# Varying a nanobody against CheW

The target is the bacterial chemotaxis protein CheW.

Target sequence: MGFNTMSTKQFLTFSLKSQPYGVPIGSVREINRVTDITPVPQTPGFVAGVINLRGKVIPVVDLRMKFGIPSVPHTRETCIIVIESDAGQVGMIVDSVSGVIDLSAEQIEPRPAMGEESKISYVIGMGKIDNTVVILIDIVKALGHSELTKIQNAISSQNIAA

Starting nanobody, numbered sequentially rather than by an antibody scheme: ELQLVESGGGLVQAGGSLTVSCAASGDVSSYKTMGWSRQAPGKERELVAEILGKRVMLYADTVKGRFTISRDNAKNTLYLQMNSLKPEDTAMYYCAARKSPEIGAPYDHWGQGTQVTVSG

A model of the two together, with the target as the first chain:
């Protein structure tokens, strides 16, 4: 959805290598601390594996690897954010989760104007709060809808319990 | 001012299920986060689950995969569905709310609690 609404929008904020990011709260289902992830063979490198949530097998991706950011060892701050999409649920490993912020349209700068073909289609814009810039992303676009579908299908065909 | 009243506690066999409820009244809309904490005898109170921004669920590692938190906005009622209960889940369960949207911020209001006892 675009930024032409009259009301504030809510974003779940998280960090990757000390850089704050935000995803629309409507895309987020839950936050879990990182647990043992069961690797799944023949998946893209950014796919960390699967977890079991209440009997449902959920694929987990490492957003740091997807964005080309160095992964660090898991800490007590490391979380899995579970995203809901048309292709099903997917978990994202992030370095930490801060909370939920409200942003008005005036606090969101649209993604940069294109000089040449822009390739950062998943960036919604830059949120400004205090002296901090939060990169707002459309997480379904960032993960790739067709890749999410393929990962979900592969997981379902393997019937892995985590 | 906010009032939180828990109900639904009781005795249940290990492996069983139970739902506890928290009826919220008063200035509910000011509170960004509501959740459940529990305290077993002789132990510190610990977070079980919470809903941030009235939508995003966060679960403690010890209950992940077994418990489900939910909210009925029409009734201003918070629920905790507990499945696959273990004796270790025995505790007084407290409903709580805070105005801060930040994870880890202290809760501002607490209910009086409802006892859950898991036998076996």
């Amino acid at each position: 959805m675009g930024f032409n609404t009259m009301s504030t929008k809510q974003f779940l904020t998280f960090s990757l290598k000390s850089q704050p990011y935000g995803v629309p709260i409507g895309s987020v289902r839950e936050i879990n601390r990182v647990t043992d992830i069961t690797p799944v063979p023949q998946t893209p490198g950014f796919v960390a594996g699967v977890i079991n949530l209440r009997g449902k097998v959920i694929p987990v991706v490492d957003l740091r690897m997807k964005f080309g950011i160095p992964s660090v060892p898991h800490t007590r701050e490391t979380c899995i954010i579970v995203i809901e999409s048309d292709a099903g649920q997917v978990g994202m490993i992030v370095d930490s989760v801060s909370g939920v912020i409200d942003l008005s349209a005036e606090q969101i700068e649209p993604r940069p104007a294109m000089g040449e073909e822009s390739k950062i289609s998943y960036v919604i814009g830059m949120g400004k709060i205090d002296n901090t810039v939060v990169i707002l992303i459309d997480i379904v676009k960032a993960l790739g809808h067709s890749e999410l579908t393929k990962i979900q299908n592969a997981i379902s065909s393997q019937n892995i319990a985590a | 001012e906010l009032q939180l009243v828990e109900s639904g506690g009781g005795l249940v066999q290990a492996g069983g299920s139970l739902t506890v409820s928290c009826a919220a009244s008063g200035d509910v809309s000011s509170y960004k986060t509501m959740g459940w904490s529990r305290q077993a005898p002789g132990k510190e109170r610990e977070l079980v689950a919470e809903i941030l921004g009235k939508r995003v669920m966060l679960y403690a590692d010890t209950v992940k995969g077994r418990f489900t938190i939910s909210r009925d906005n029409a009734k201003n009622t918070l629920y905790l569905q507990m499945n696959s209960l273990k004796p270790e889940d025995t505790a007084m369960y407290y409903c709580a709310a805070r105005k801060s949207p930040e994870i880890g911020a202290p809760y501002d209001h607490w209910g009086q609690g409802t006892q859950v006892t898991v036998s076996g």

Every structure and binding outcome here is a computed prediction rather than a measurement.

## Round 1: V56Y

With V56Y, the nanobody likely ranks far below the starting design as a binder. Its Val56, in CDR2, nestles among CheW's Ile25, Val28, Glu30 and Ile31, whereas the tyrosine variant cannot be placed reliably on the target. A space that suits a small, branched side chain is probably too tight for an aromatic ring. The starting design remains the template, the best design so far and the basis for the next change.

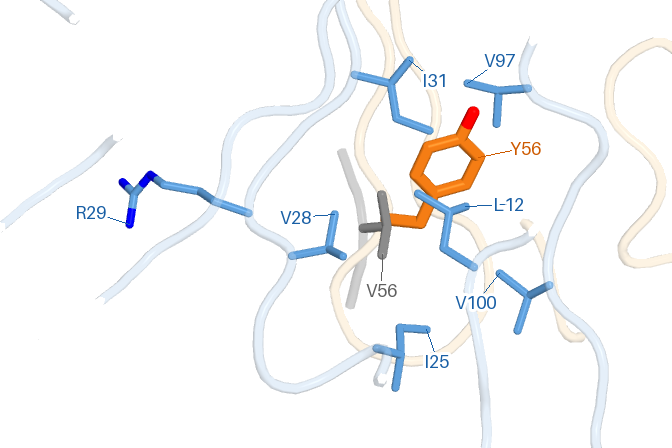
V56Y is laid onto the template's pose near CheW's Ile25, Val28 and Ile31, with the old side chain gray, the new one orange and target residues blue. Dashes in these pictures mark polar contacts in a single prediction; some don't hold up in repeat predictions, and the text doesn't count them.

## Round 2: V28T/L58N

The V28T/L58N variant is predicted to bind far worse, and the template stands. The binder's Val28, in CDR1, has no lasting contact with CheW, while its Leu58, in CDR2, rests against target Ile31. The variant has no dependable pose. Polar asparagine may be a poor partner for isoleucine, though an indirect effect of the threonine cannot be excluded.

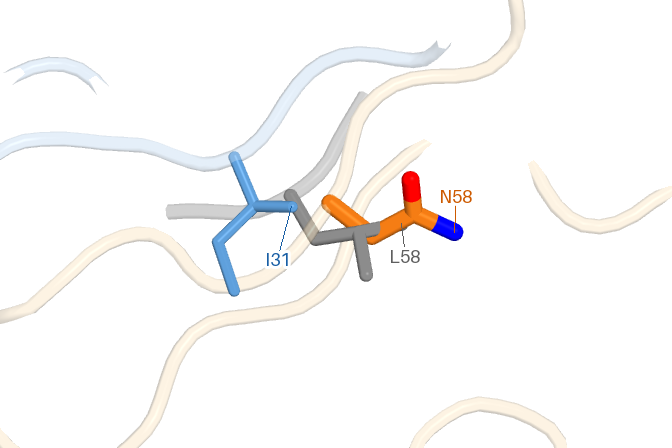
L58N is superimposed on the template's pose beside CheW's Ile31.

## Round 3: M57D/L58I

The modeled complex suggests that M57D/L58I loosens binding, so neither change is kept. In the template, Met57 forms backbone hydrogen bonds with CheW's strand residues Arg29 and Ile31 and also lies against Arg29. The variant's placement is uncertain. Aspartate might look attractive near an arginine, but it offers little nonpolar surface and generally suits strand pairing poorly. Isoleucine's different branching at binder position 58 could also contribute.

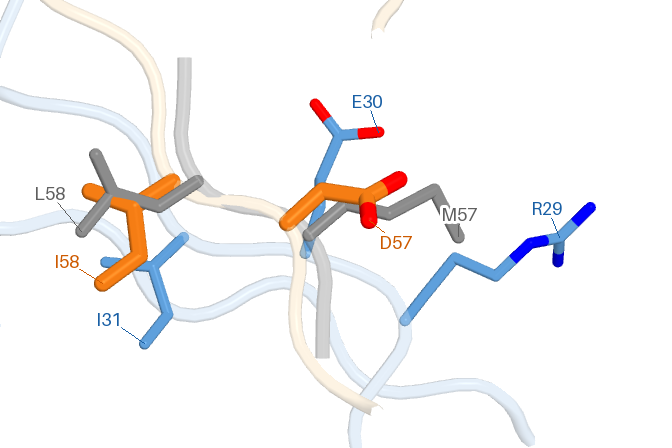
M57D/L58I is shown with CheW's Arg29, Glu30 and Ile31.

## Round 4: V56R

In a word, the prediction for V56R is worse, and by a wide margin. As with tyrosine, the binder's close fit against CheW's Ile25, Val28 and Ile31 gives way to an unreliable pose. Target Glu30 is nearby, but its charge apparently cannot compensate for forcing a long, charged side chain among hydrophobic residues. The template keeps Val56.

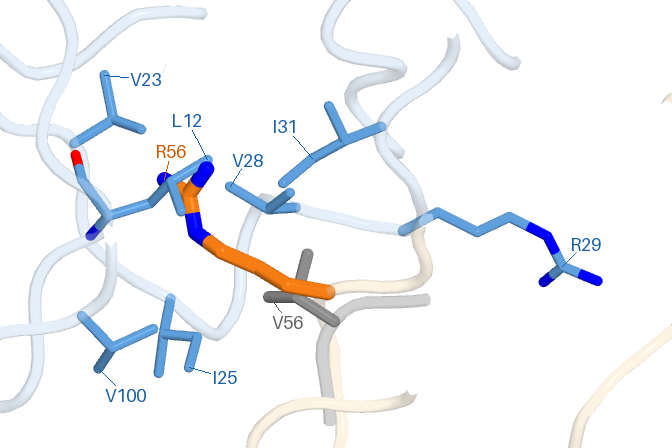
V56R is overlaid on the template's pose among CheW's Leu12, Ile25, Val28 and Ile31.

## Round 5: G53A

In the computed complex, the G53A variant binds more favorably than the template. The binder's Gly53, in CDR2, only grazes CheW's Gln10, Ile25 and Val100, while alanine makes firm contact with Val100. The added methyl group plausibly fills a gap over this hydrophobic residue and may also steady the loop. This variant becomes the template.

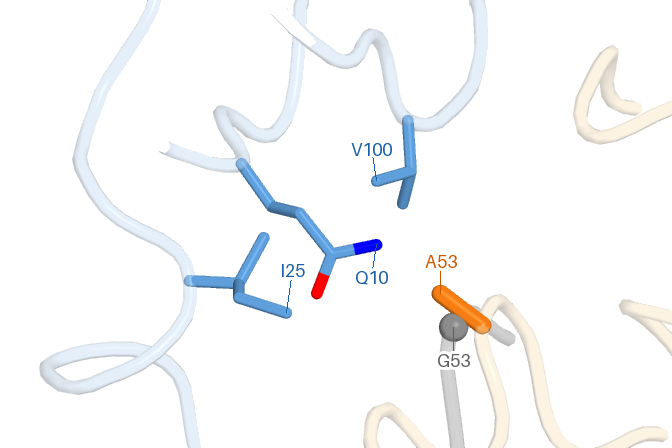
G53A appears with CheW's Gln10, Ile25 and Val100.

## Round 6: R55H/V56R

With R55H/V56R, the binder is expected to rank far below the template, and both changes are dropped. The template's Arg55 lies over CheW's helical Ile25 and Gly26 and hydrogen-bonds to their backbone, with Val56 seated next to it. No trustworthy pose emerges for the variant. Since V56R is damaging alone, this result says little about histidine at position 55.

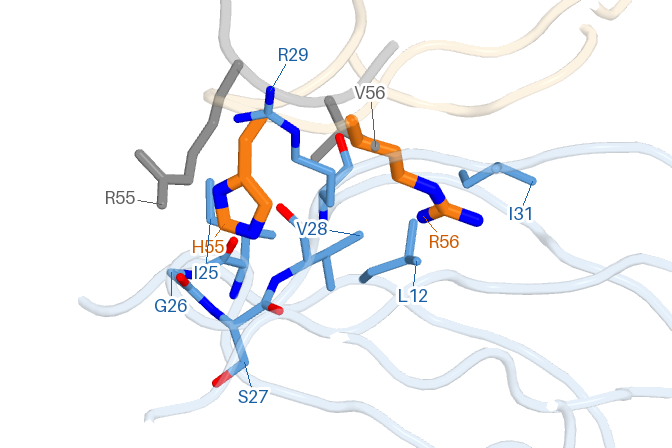
R55H/V56R is laid onto the template's pose near CheW's Ile25, Gly26, Val28 and Ile31.

## Round 7: A53Y/M57W

For A53Y/M57W, the predicted interface is worse, leaving the template as it is. Where the binder's Ala53 meets CheW's Val100, Tyr53 also reaches Gln10 and Ile25 and hydrogen-bonds to Asp102. The binder's Trp57 keeps methionine's backbone bond to target Ile31 and leans on Glu30. These contacts look favorable and do not explain the decline, which cannot be assigned to either change alone.

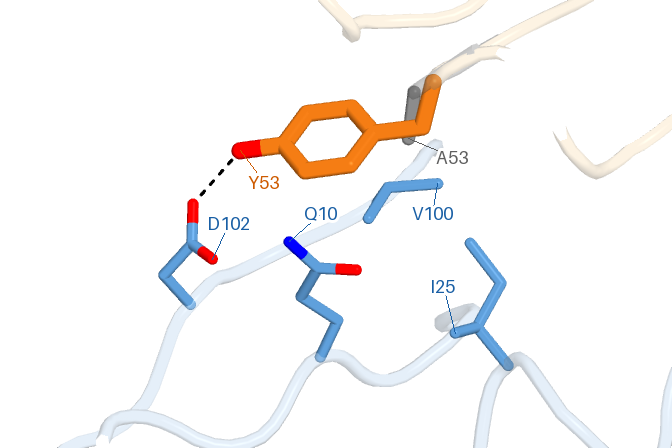
A53Y is shown with CheW's Gln10, Ile25, Val100 and Asp102.

## Round 8: A53R/E102H

The model suggests that A53R/E102H tightens binding, and both changes enter the template. The binder's Arg53 retains alanine's contact with CheW's Val100, adds a hydrogen bond to that residue's backbone and forms a salt bridge with target Asp102.

In CDR3, the binder's Glu102 only brushes CheW's Ser98 and Gly99, and His102 similarly skims Ser98. Arginine's new interactions are the more obvious explanation, although the pair does not separate them from the effect of removing a negative charge.

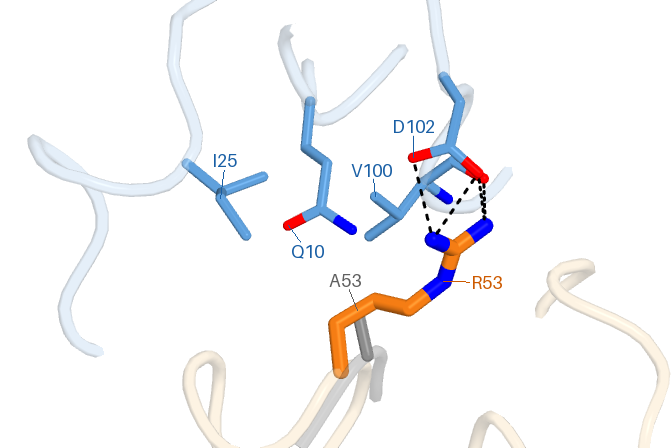
A53R is drawn beside CheW's Gln10, Ile25, Val100 and Asp102.

## Round 9: P101R

Put briefly, P101R is predicted to be far worse. The binder's Pro101, in CDR3, makes a backbone hydrogen bond with CheW's Val100, and the arginine variant finds no convincing position on the target. Any residue can supply the carbonyl for that bond, so proline's value may lie in its compact ring holding the loop in shape. The template retains it.

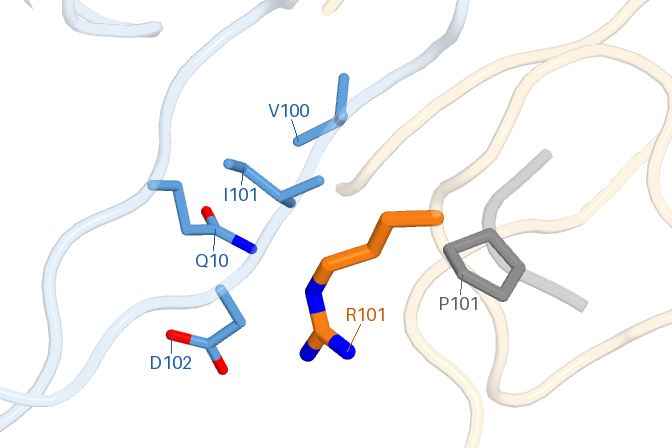
P101R appears with CheW's Gln10, Val100, Ile101 and Asp102.

## Round 10: M57D/P101Y

As modeled, M57D/P101Y binds far less favorably than the template and is set aside. The binder's Met57 pairs through its backbone with CheW's Arg29 and Ile31, and its Pro101 does so with Val100. With both replaced, the pose is unresolved. Disturbing the backbone pairing of CDR2 and CDR3 together is a plausible cause, though each change's share is unknown.

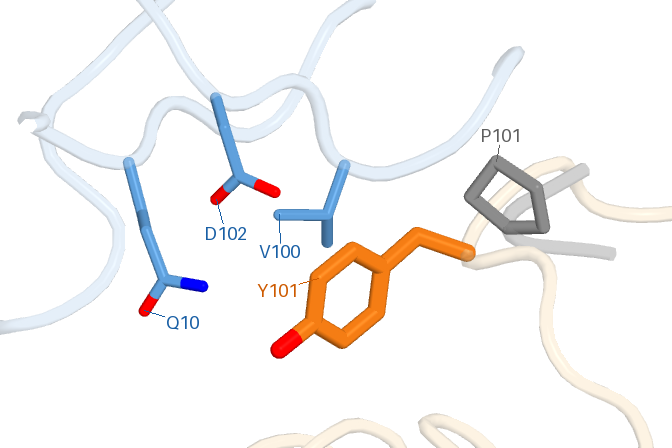
P101Y is shown near CheW's Gln10, Val100 and Asp102.

## Round 11: R53Y/Y59H

With R53Y/Y59H, the binder likely ranks above the template, and both changes carry forward. Its position 53 gives up the salt bridge to CheW's Asp102 and the hydrogen bond to the Val100 backbone. In exchange, tyrosine spreads across target Gln10, Ile25 and Val100 while hydrogen-bonding to Asp102. A ring tipped with a hydroxyl seems well suited to a hydrophobic patch with a polar rim.

The binder's Tyr59 contacts CheW's Glu30 and pairs with the Ile31 backbone, whereas His59 only grazes those residues and Arg54. Elsewhere, binder Pro101 settles against target Val100, and binder Leu58 eases away from Ile31. Tyr53 makes the same contacts as in round 7, which hints that Trp57 is the liability there, although His59 may be helping here.

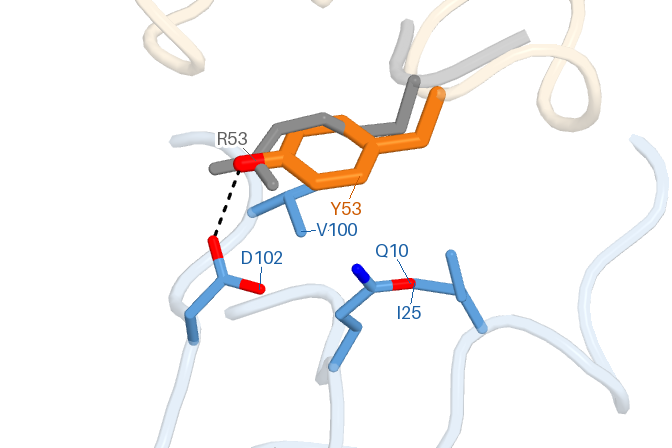
R53Y is drawn with CheW's Gln10, Ile25, Val100 and Asp102.

## Round 12: Y53G/H102R

For Y53G/H102R, computed binding is worse, so the template holds. The binder's Gly53 loses tyrosine's contacts with CheW's Val100 and Asp102 and scarcely reaches Gln10 and Ile25. Its Arg102, like the histidine, stays peripheral near target Ser98. Binder Lys32 gains a salt bridge to Asp102 and binder Leu58 returns to Ile31, but these apparently do not make up for the missing ring.

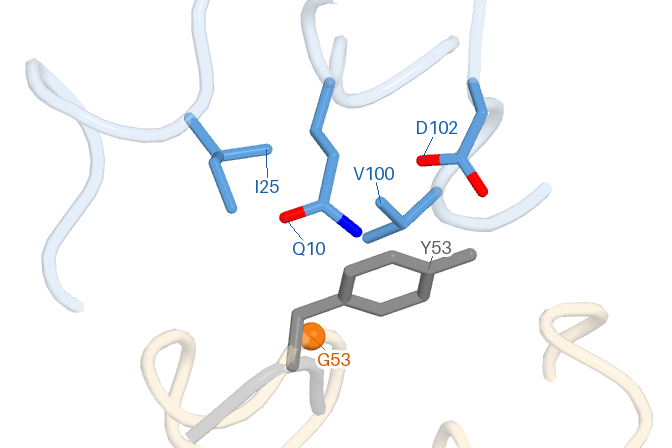
Y53G appears beside CheW's Gln10, Ile25, Val100 and Asp102.

## Round 13: M57L/P101L

The modeled complex suggests that M57L/P101L greatly loosens binding, and the pair is discarded. The binder's Leu57 loses methionine's backbone bonds to CheW's Arg29 and Ile31, keeping only a faint contact with Ile31. Its Leu101 still rests on target Val100 but lacks proline's backbone bond. Binder Tyr53 also loses its hydrogen bond to Asp102, and framework Lys64 its contact with target Asn32. Hydrophobic character alone seems insufficient to keep the backbones aligned.

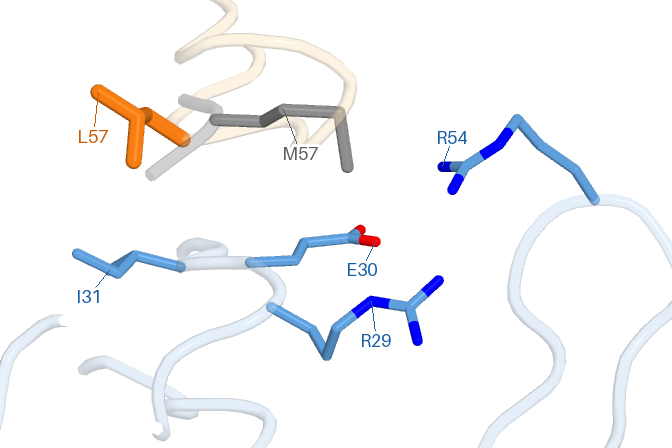
M57L is shown with CheW's Arg29, Glu30, Ile31 and Arg54.

## Round 14: Y53V/R55M

The short verdict on Y53V/R55M is much worse predicted binding, so the template is unchanged. The binder's Val53 still meets CheW's Ile25 and Val100 but loses Gln10 and Asp102. Its Met55 contacts target Ile25, where arginine also covers Gly26. Farther along, binder Met57 loses its backbone bond to Arg29, and binder Lys64 releases CheW's Asn32 and Arg33. Swapping these polar-tipped side chains for shorter, nonpolar ones may shift how the whole nanobody sits.

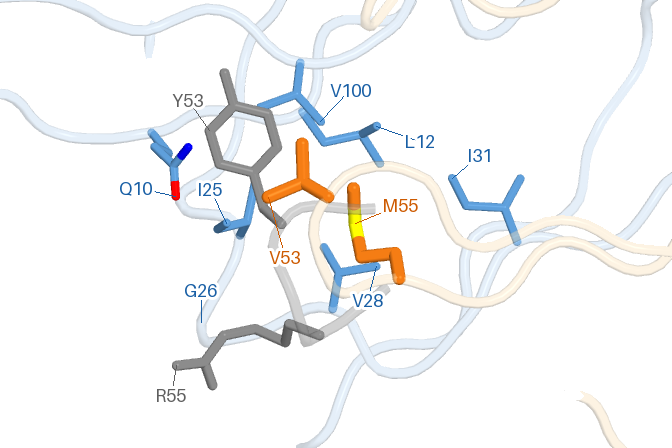
Y53V/R55M is drawn with CheW's Gln10, Ile25, Gly26 and Val100.

## Round 15: L58Q/I103L

In the computed complex, L58Q/I103L binds less favorably than the template and is not kept. Binder position 58 only skims CheW's Ile31 with either residue. In CDR3, Leu103 preserves isoleucine's contacts with target Val97 and Ser98, including the backbone bond to Ser98, but loses Gly99. Binder Pro101 also stops pressing against Val100, while Tyr53 gains contact with Asp102. Isoleucine's branching near the backbone may fit this strand better, though the glutamine could share responsibility.

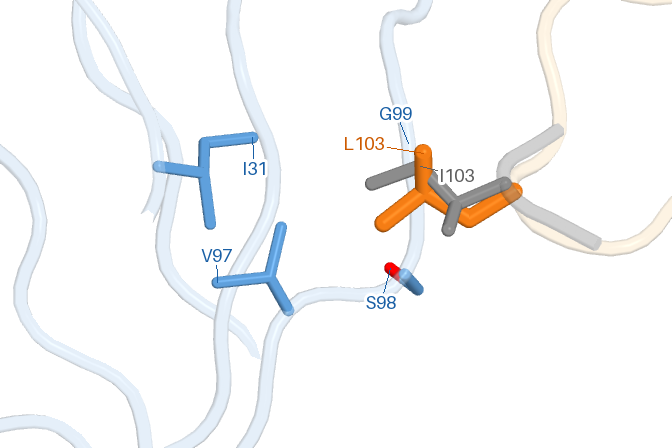
I103L appears with CheW's Ile31, Val97, Ser98 and Gly99.

## Round 16: Y53N/V56K

With Y53N/V56K, the binder is predicted to rank far below the template, which stays in place. The template's Tyr53 covers the patch around CheW's Val100, and its Val56 sits against Val28, Glu30 and Ile31. The variant cannot be positioned with confidence. Lysine probably repeats arginine's misfit at position 56, and losing the aromatic ring may add to the cost.

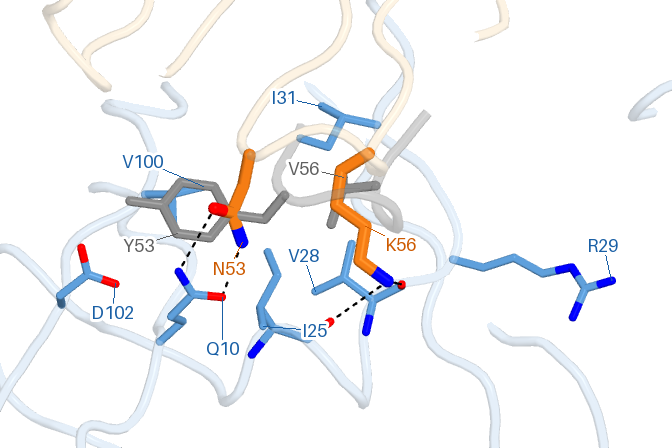
Y53N/V56K is overlaid on the template's pose near CheW's Ile25, Val28, Ile31, Val100 and Asp102.

## What CheW wants from a binder

The best design overall is the template from round 11. It differs from the start by G53Y/Y59H/E102H, ranks far above it in predicted binding and has a confidently modeled interface.

Final sequence: ELQLVESGGGLVQAGGSLTVSCAASGDVSSYKTMGWSRQAPGKERELVAEILYKRVMLHADTVKGRFTISRDNAKNTLYLQMNSLKPEDTAMYYCAARKSPHIGAPYDHWGQGTQVTVSG

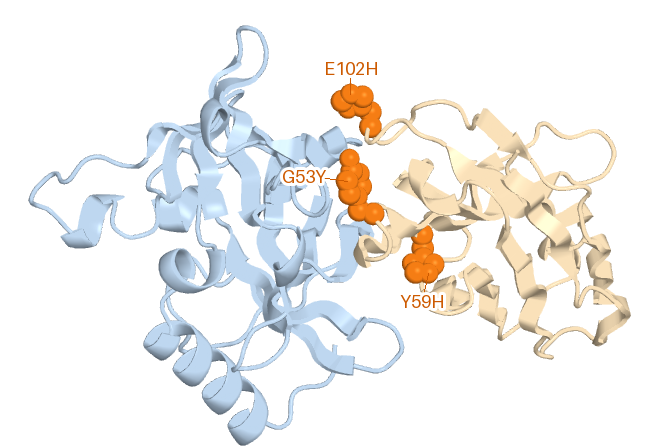
The whole final complex shows CheW in pale blue and the binder in pale orange, with the G53Y/Y59H/E102H side chains as orange spheres.

The predictions favor a binder that pairs its backbone with CheW's strands. In CDR2, Met57 does this with target Arg29 and Ile31. In CDR3, rigid Pro101 pairs with target Val100 and branched Ile103 with Ser98. All are best retained, although only proline's importance is tested by a lone change.

Around that pairing, the models prefer a small hydrophobic valine at binder position 56, against CheW's Val28 and Ile31. Binder position 53 has room for more: alanine improves on glycine, and the highest-ranked designs carry arginine or tyrosine, which cover target Val100 and reach Asp102 with a polar group. The binder's Arg55 lies over CheW's Ile25 and Gly26, while framework Asp61 and Lys64 extend the interface toward Asn32 and Arg33. The binder's His59 and His102 make only light contact, and their own value is unresolved.

The predictions argue most clearly against bulky or long, charged residues at binder position 56 and against replacing Pro101. Less directly, paired changes disfavor aspartate, leucine or tryptophan at 57, the replacements tried at 55 and 58, and shrinking Tyr53.